A nanobody against Microbacterium glutaminase

The starting design was a 119-residue nanobody that sat against a glutaminase from Microbacterium using all three CDR loops and a little of its framework.

Target sequence, possibly one domain of the enzyme: MEDLPTLLRETRERLAAVPRARLGEVRGPGRIRRLFGGRPVIAPADKVWHLGVLLVGEADVWATGTVLRAEREVIRGYSAESQRERAVIRGMAFRGGFATGETFHVEWSPIDVERITSGGSSGPVTWDGERLMLRWSPAGFLTPLADYLDERIRLAQG

Starting nanobody: EVQLVESGGGLVQPGRSLTLSCAASGFTLRPYVMGWYRQAPGKQRELVAAILLSFINYADSVKGRFTISRDNAKNSIYLQMNSLRPEDTALYYCAREDVYNLDNPEIYWGQGTQVTVSS

In silico complex, binder last:
Amino acid sequence: MEDLPTLLRETRERLAAVPRARLGEVRGPGRIRRLFGGRPVIAPADKVWHLGVLLVGEADVWATGTVLRAEREVIRGYSAESQRERAVIRGMAFRGGFATGETFHVEWSPIDVERITSGGSSGPVTWDGERLMLRWSPAGFLTPLADYLDERIRLAQG
Amino acid sequence: EVQLVESGGGLVQPGRSLTLSCAASGFTLRPYVMGWYRQAPGKQRELVAAILLSFINYADSVKGRFTISRDNAKNSIYLQMNSLRPEDTALYYCAREDVYNLDNPEIYWGQGTQVTVSS
């Protein structure tokens, strides 16, 4: 059986020189800011490499959620609610300390490495016999996880 | 601005072949899931083929007859359609799938190119 911890360790080694992005974490205003009408923000959290459907941190791994770039919130006549919602989220990240244009990740889901190691599935990761497989499309298409990681690492390296 | 422009559709007899092309602009293909979908009159749009890096998959109904390919230098994908049948008649769409969140992907569509298989 393939060994997920080994694949992840090798992945991290190959990405050592590749810059990381950050997870975003919603944080409420502190007690002083609440007294002055402070609003929640999205602050930088774990550093991750973004590998398509996976986010690989120094010790953990997540399924990728929404990927956005931080920018100052500007009131506009948005034509769609989703555009307005994204603008608010990007502004929360700017107020939370992300630089303008900095990529951040929200709505990610943890991947349970121990469950996978025991033969289970978590997020996009599952088994086909003794091979780890990764779901890379909404249609359910699978590819060997090792191959997916190899190609995504090469893409990230340039 | 993301644009996908399909070409190569037409009227062909059963058993013949066509090649569809999709030229992409406003982004580089390689990191994205790219796909061909089709929609026959009165039917839902359905996936035909998808490509991501070296990974390729097909709908069961076209396996062995259709081939998807990518040319990164031309920023284009292709669909080679062999042994065409009347049931392949449809409007064919190129798509970019932002498949980061597998539960809620964002899909960008081209305008479509018509393929009609008739005697």
């Amino acid at each position: 059986m393939e060994d997920l911890p080994t694949l992840l360790r090798e992945t991290r080694e190959r990405l050592a020189a590749v810059p990381r992005a950050r997870l975003g974490e919603v944080r409420g205003p502190g007690r002083i800011r609440r007294l002055f009408g402070g609003r929640p923000v999205i602050a930088p959290a774990d550093k991750v490499w973004h590998l398509g459907v996976l986010l690989v941190g120094e010790a953990d791994v997540w399924a990728t959620g929404t990927v956005l770039r931080a920018e100052r919130e500007v009131i506009r006549g948005y034509s769609a609610e989703s555009q307005r919602e994204r603008a608010v989220i990007r502004g929360m990240a700017f107020r939370g300390g992300f630089a303008t244009g900095e990529t951040f990740h929200v709505e990610w889901s943890p991947i349970d490495v121990e469950r996978i190691t025991s033969g289970g599935s978590s997020g996009p990761v599952t088994w086909d016999g003794e091979r780890l497989m990764l779901r890379w499309s909404p249609a359910g298409f699978l590819t060997p996880l090792a191959d997916y990681l190899d190609e995504r690492i090469r893409l990230a390296q340039g | 601005e993301v644009q996908l422009v399909e070409s190569g559709g037409g009227l062909v007899q059963p058993g013949r072949s066509l090649t569809l092309s999709c030229a992409a602009s406003g982004f580089t293909l390689r990191p994205y899931v790219m796909g061909w979908y089709r929609q026959a009159p009165g039917k839902q749009r359905e996936l035909v083929a998808a490509i991501l890096l070296s990974f390729i998959n097909y709908a069961d109904s076209v396996k062995g007859r259709f081939t998807i390919s990518r040319d990164n230098a031309k920023n284009s994908i292709y669909l080679q359609m062999n042994s065409l049948r009347p049931e392949d008649t449809a409007l064919y769409y190129c798509a970019r799938e932002d498949v980061y969140n597998l539960d809620n992907p964002e899909i960008y569509w081209g305008q479509g190119t018509q393929v009609t298989v008739s005697s």

All structures and binding outcomes here were computational estimates, and none was measured. Residues are numbered sequentially along each chain, without an antibody numbering scheme.

The binder's V33, A50, L52 and F55 gathered around target W136, while its L47, A50 and N57 lay against target F141. In CDR2, L53, S54 and F55 met E151 on a target helix, which CDR1 also reached at R152 and L155. CDR3 laid L102 across target V53, R135, S137 and P138, set Y100 against target H50, G52 and T64, and made a salt bridge from E106 to target R86. This was the first working design, the one on which variants were built and against which they were judged.

The first variant, N57→Y + Y100→D, was predicted to impair binding severely. It gave no reliable pose, so only the old contacts could be read. Aspartate would put a small charged group where the ring of Y100 had covered target H50, G52 and T64, and tyrosine would add bulk beside target F141. Either replacement could have been responsible.

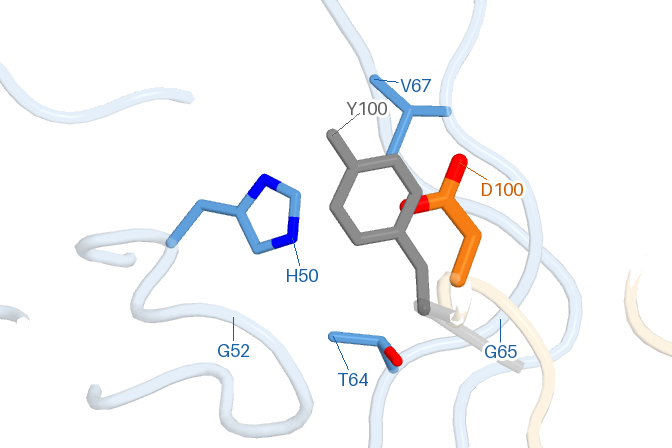
Y100→D beside target H50, G52, T64, G65 and V67, with the old side chain gray, the new one orange and target residues blue. In every panel, a dashed line is a polar contact in that particular model; the text counts only contacts that most of the models share.

With P31→H + L52→E, predicted affinity fell steeply, and again the nanobody could not be placed with confidence. P31 had made a backbone hydrogen bond to target R152, and L52 had rested on target W136. A carboxylate against that indole was a plausible liability, but so was losing proline's restraint on CDR1.

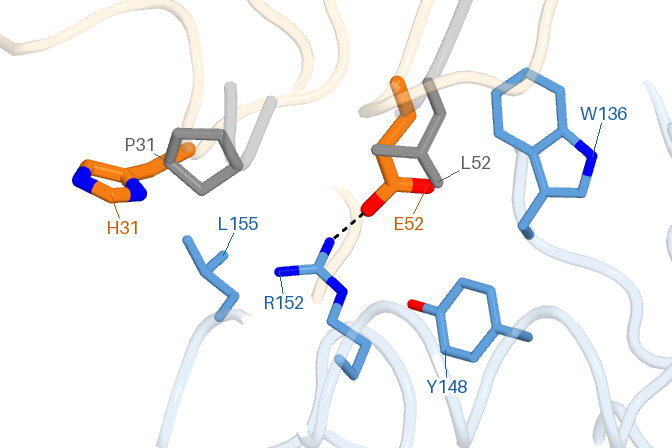
P31→H and L52→E with target W136, Y148, R152 and L155.

L52→Y + Y100→H underperformed by a wide margin in silico. No dependable complex emerged. Tyrosine may have been too large for leucine's place on target W136, or histidine too small and polar to stand in for Y100.

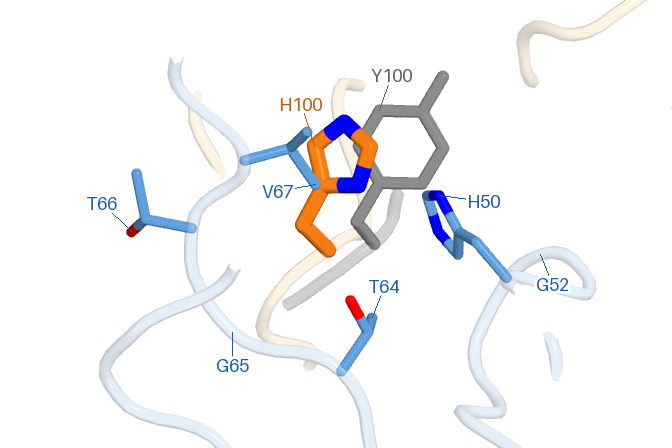
Y100→H near target H50, G52 and T64 through V67.

The single replacement L102→I was predicted to impair binding. Isoleucine kept target R135 and picked up P124, but gave up V53, S137 and P138. The two side chains are similarly hydrophobic, so the likely cause was shape: isoleucine branches next to the backbone, whereas leucine spreads farther out.

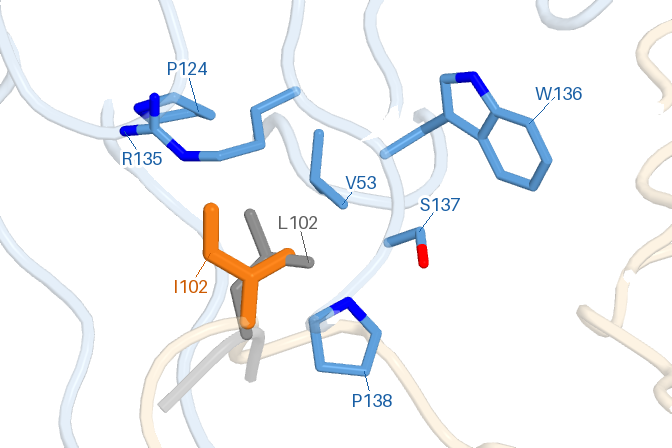
L102→I among target V53, P124 and R135 through P138.

Predicted affinity also fell for S54→T + L102→I. T54 hydrogen-bonded to and leaned on target E151, but lacked serine's backbone hydrogen bond to it. I102 touched target V53, R135 and W136, again missing S137 and P138. Since isoleucine had been unfavorable alone, the threonine's share remained unclear.

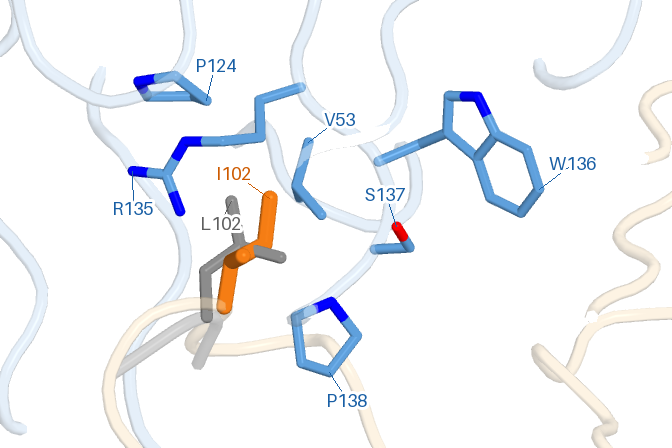
The L102→I replacement of this pair, with target V53, P124 and R135 through P138.

L52→N + N101→D brought a large drop in predicted affinity and left no trustworthy pose. Asparagine would offer target W136 a polar amide in place of hydrocarbon. Aspartate would bring a charge to where N101 had lain against target G65, and charges are costly to strip of water. The two effects could not be separated.

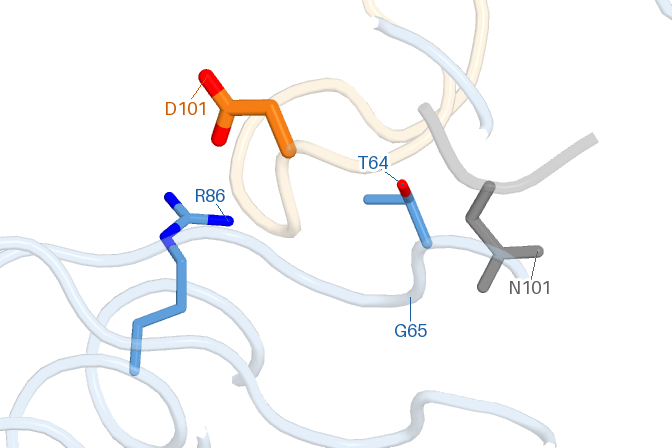
N101→D, laid onto the working design's pose, with target T64, G65 and R86.

N57→K + V99→I underperformed the working design in silico. Lysine kept the contact with target F141 and reached W136 too, while I99 lost valine's hold on target P138 and found no consistent partner. That loss may have outweighed the gain, although neither replacement was tested alone.

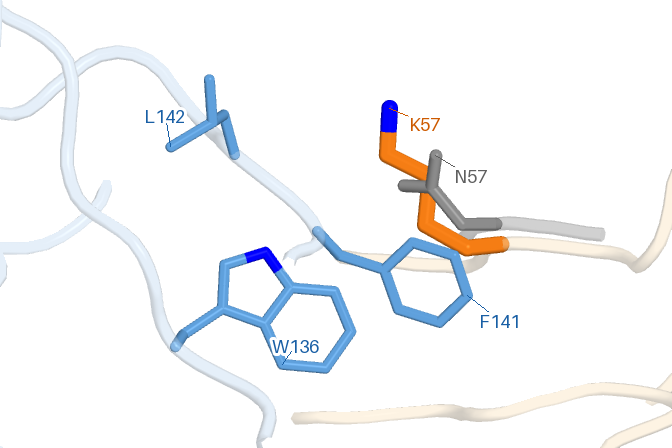
N57→K beside target W136, F141 and L142.

V33→T left predicted affinity essentially unchanged. Threonine has nearly the shape of valine and sat on target W136 as valine had, so a hydroxyl appeared tolerable there. The binder's L53 also gained a contact with target R152, to no evident benefit. The starting sequence remained the working design.

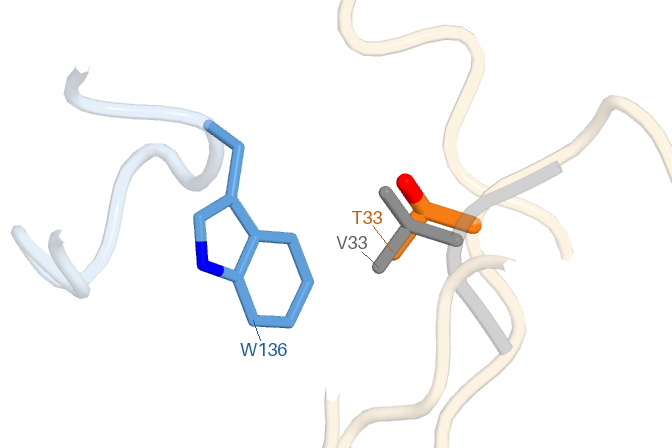
V33→T against target W136.

For L53→N + V99→I, predicted affinity fell sharply, and the binding geometry was too uncertain to interpret. L53 had lain along target E151, and V99 on target P138. The variant may have suffered from less nonpolar surface against the helix, from the extra bulk in CDR3, or from both.

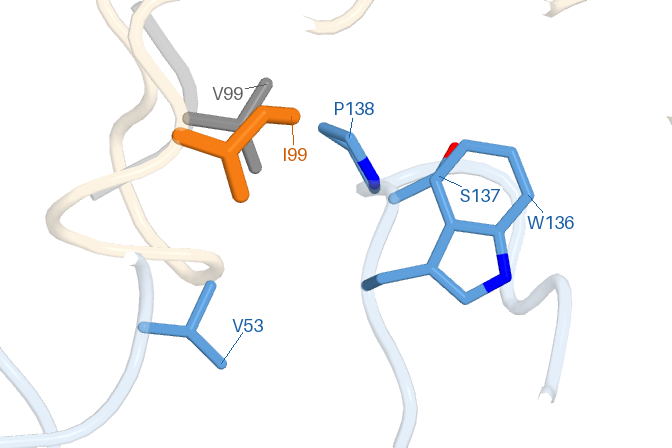
V99→I with target V53, W136, S137 and P138.

L53→I on its own was predicted to impair binding. Isoleucine touched target R152 as well as E151, while the neighboring binder residue S54 lost its backbone hydrogen bond to E151. Branching close to the backbone may have fitted this turn of CDR2 poorly, but the exchange of contacts did not settle the cause.

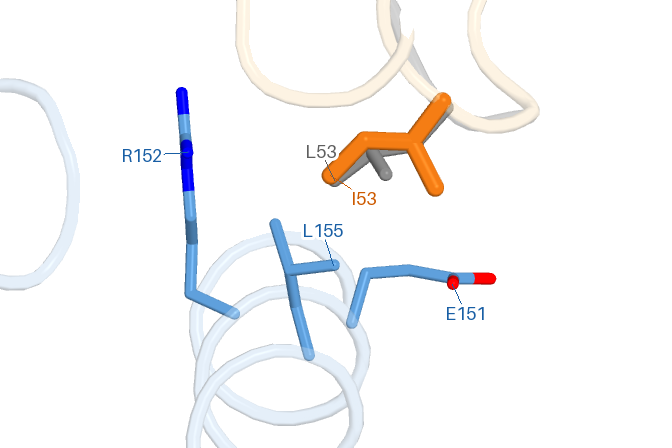
L53→I beside target E151, R152 and L155.

N57→R performed on a par with the working design in silico and was not kept. Arginine retained target F141, extended to W136 and hydrogen-bonded to the backbone of target L142. The cost of ordering and desolvating a long charged side chain may have cancelled what those contacts offered.

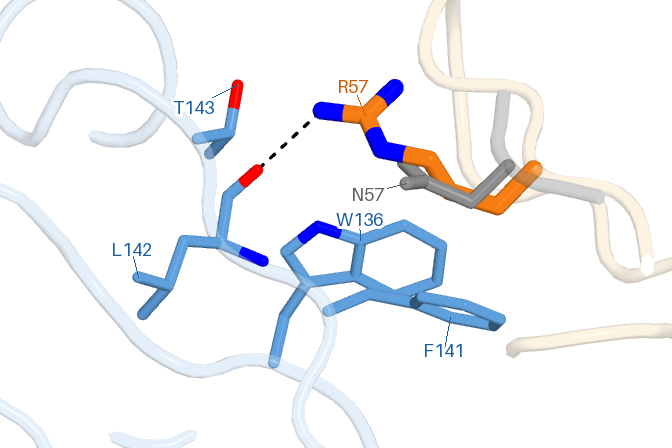
N57→R with target W136, F141, L142 and T143.

N57→I + N101→D underperformed heavily in silico, with no credible pose to inspect. Isoleucine would seem a reasonable neighbor for target F141, and both variants carrying D101 had now fared very poorly. That cast suspicion on a negative charge near target G65, without isolating it.

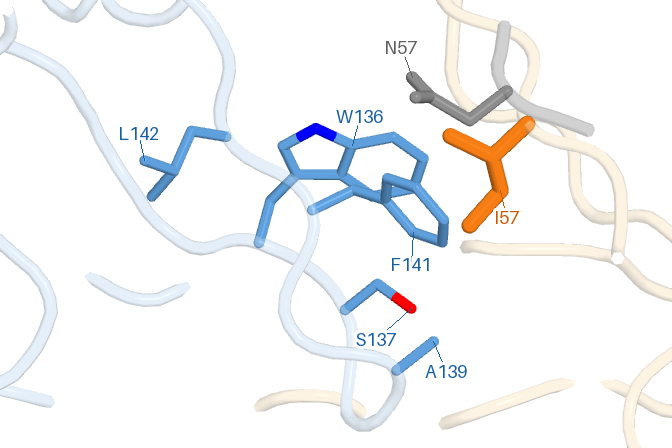
N57→I near target W136, S137, A139, F141 and L142.

With L53→F, predicted affinity rose greatly, and this variant became the working design. Where leucine had touched only target E151, the ring lay across E151, R152 and L155, and the binder's P31 also came against L155. Glutamate and arginine have nonpolar stems, which together with the leucine probably made a good bed for a flat ring. In the binder, S54 lost its hydrogen bonding to target E151 and F55 lost its contact with that residue, so broader packing on the helix appeared to be worth more than those interactions.

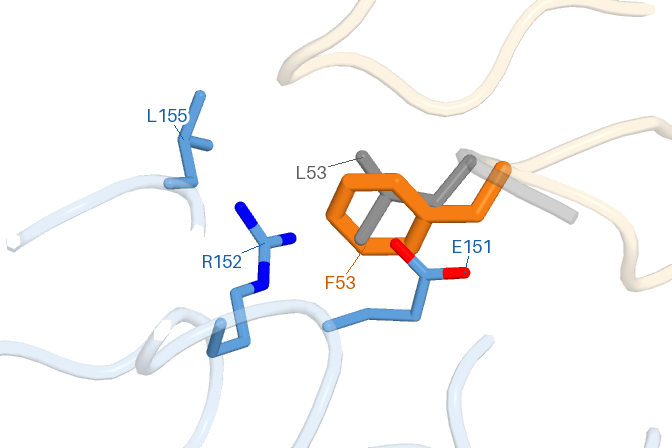
L53→F beside target E151, R152 and L155.

L102→I, now made alongside F53, underperformed the new working design in silico. Isoleucine held target V53 and R135 but let go of S137 and P138. Every variant with I102 had shared this loss, which suggested that leucine's reach to that target loop was what mattered.

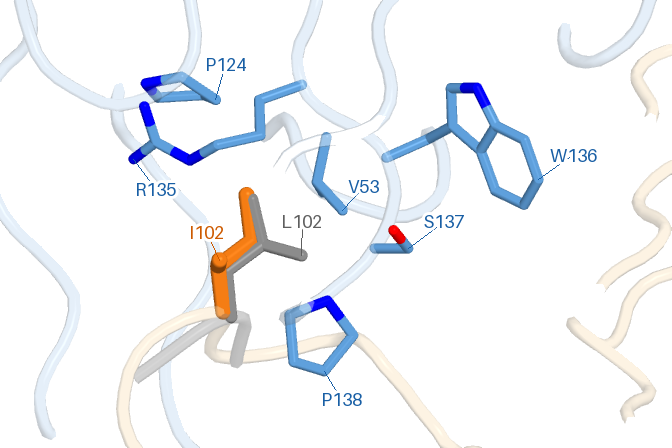
L102→I in the F53 background, with target V53, P124 and R135 through P138.

V33→T + N57→G was predicted to improve binding, and both replacements were carried forward. T33 stayed on target W136, while G57 only grazed target W136 and F141, so added contact did not explain the gain. Glycine may have let CDR2 relax, or spared the burial of a polar amide. The earlier neutral result for V33→T pointed toward the glycine, but it came before F53 was present, so the credit stayed with the pair.

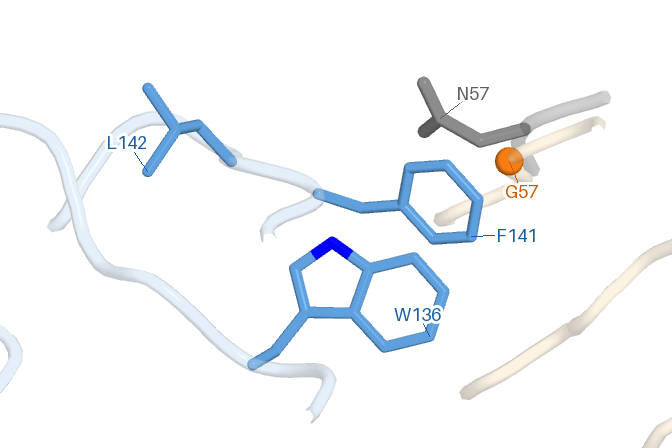
N57→G with target W136, F141 and L142.

The best design overall was therefore V33→T + L53→F + N57→G, which far outperformed the start in silico and had a confidently modelled interface.

Final nanobody: EVQLVESGGGLVQPGRSLTLSCAASGFTLRPYTMGWYRQAPGKQRELVAAILFSFIGYADSVKGRFTISRDNAKNSIYLQMNSLRPEDTALYYCAREDVYNLDNPEIYWGQGTQVTVSS

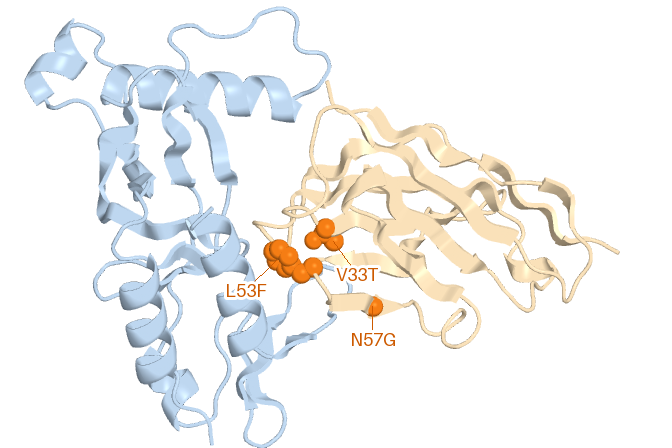
The whole final complex, with the target pale blue, the binder pale orange and the side chains that differ from the start as orange spheres.

Against this target, the predictions favored well-fitted packing over additional hydrogen bonds. The clearest preference was for phenylalanine at binder position 53, over leucine or isoleucine. In the final model it rested on E151 and R152 of the target helix, while the binder's R30 formed a salt bridge with E151 and its P31 engaged R152 and L155. Target W136 and F141 were best served by a largely nonpolar cover from binder T33, L47, A50, L52 and F55. Position 33 accepted valine or threonine, and position 57 needed no side chain at all.

In CDR3, the predictions favored keeping leucine at 102 to reach target S137 and P138. The best design also retained V99 and P105 on target P138, the ring of Y100 by target H50, a neutral N101 on target G65, and E106 paired with target R86. The replacements most clearly worth avoiding were isoleucine at 53 and at 102. Polar or bulkier residues at 52, histidine at 31, asparagine at 53, tyrosine or isoleucine at 57, isoleucine at 99, aspartate or histidine at 100 and aspartate at 101 also looked risky, though each was seen only in a pair.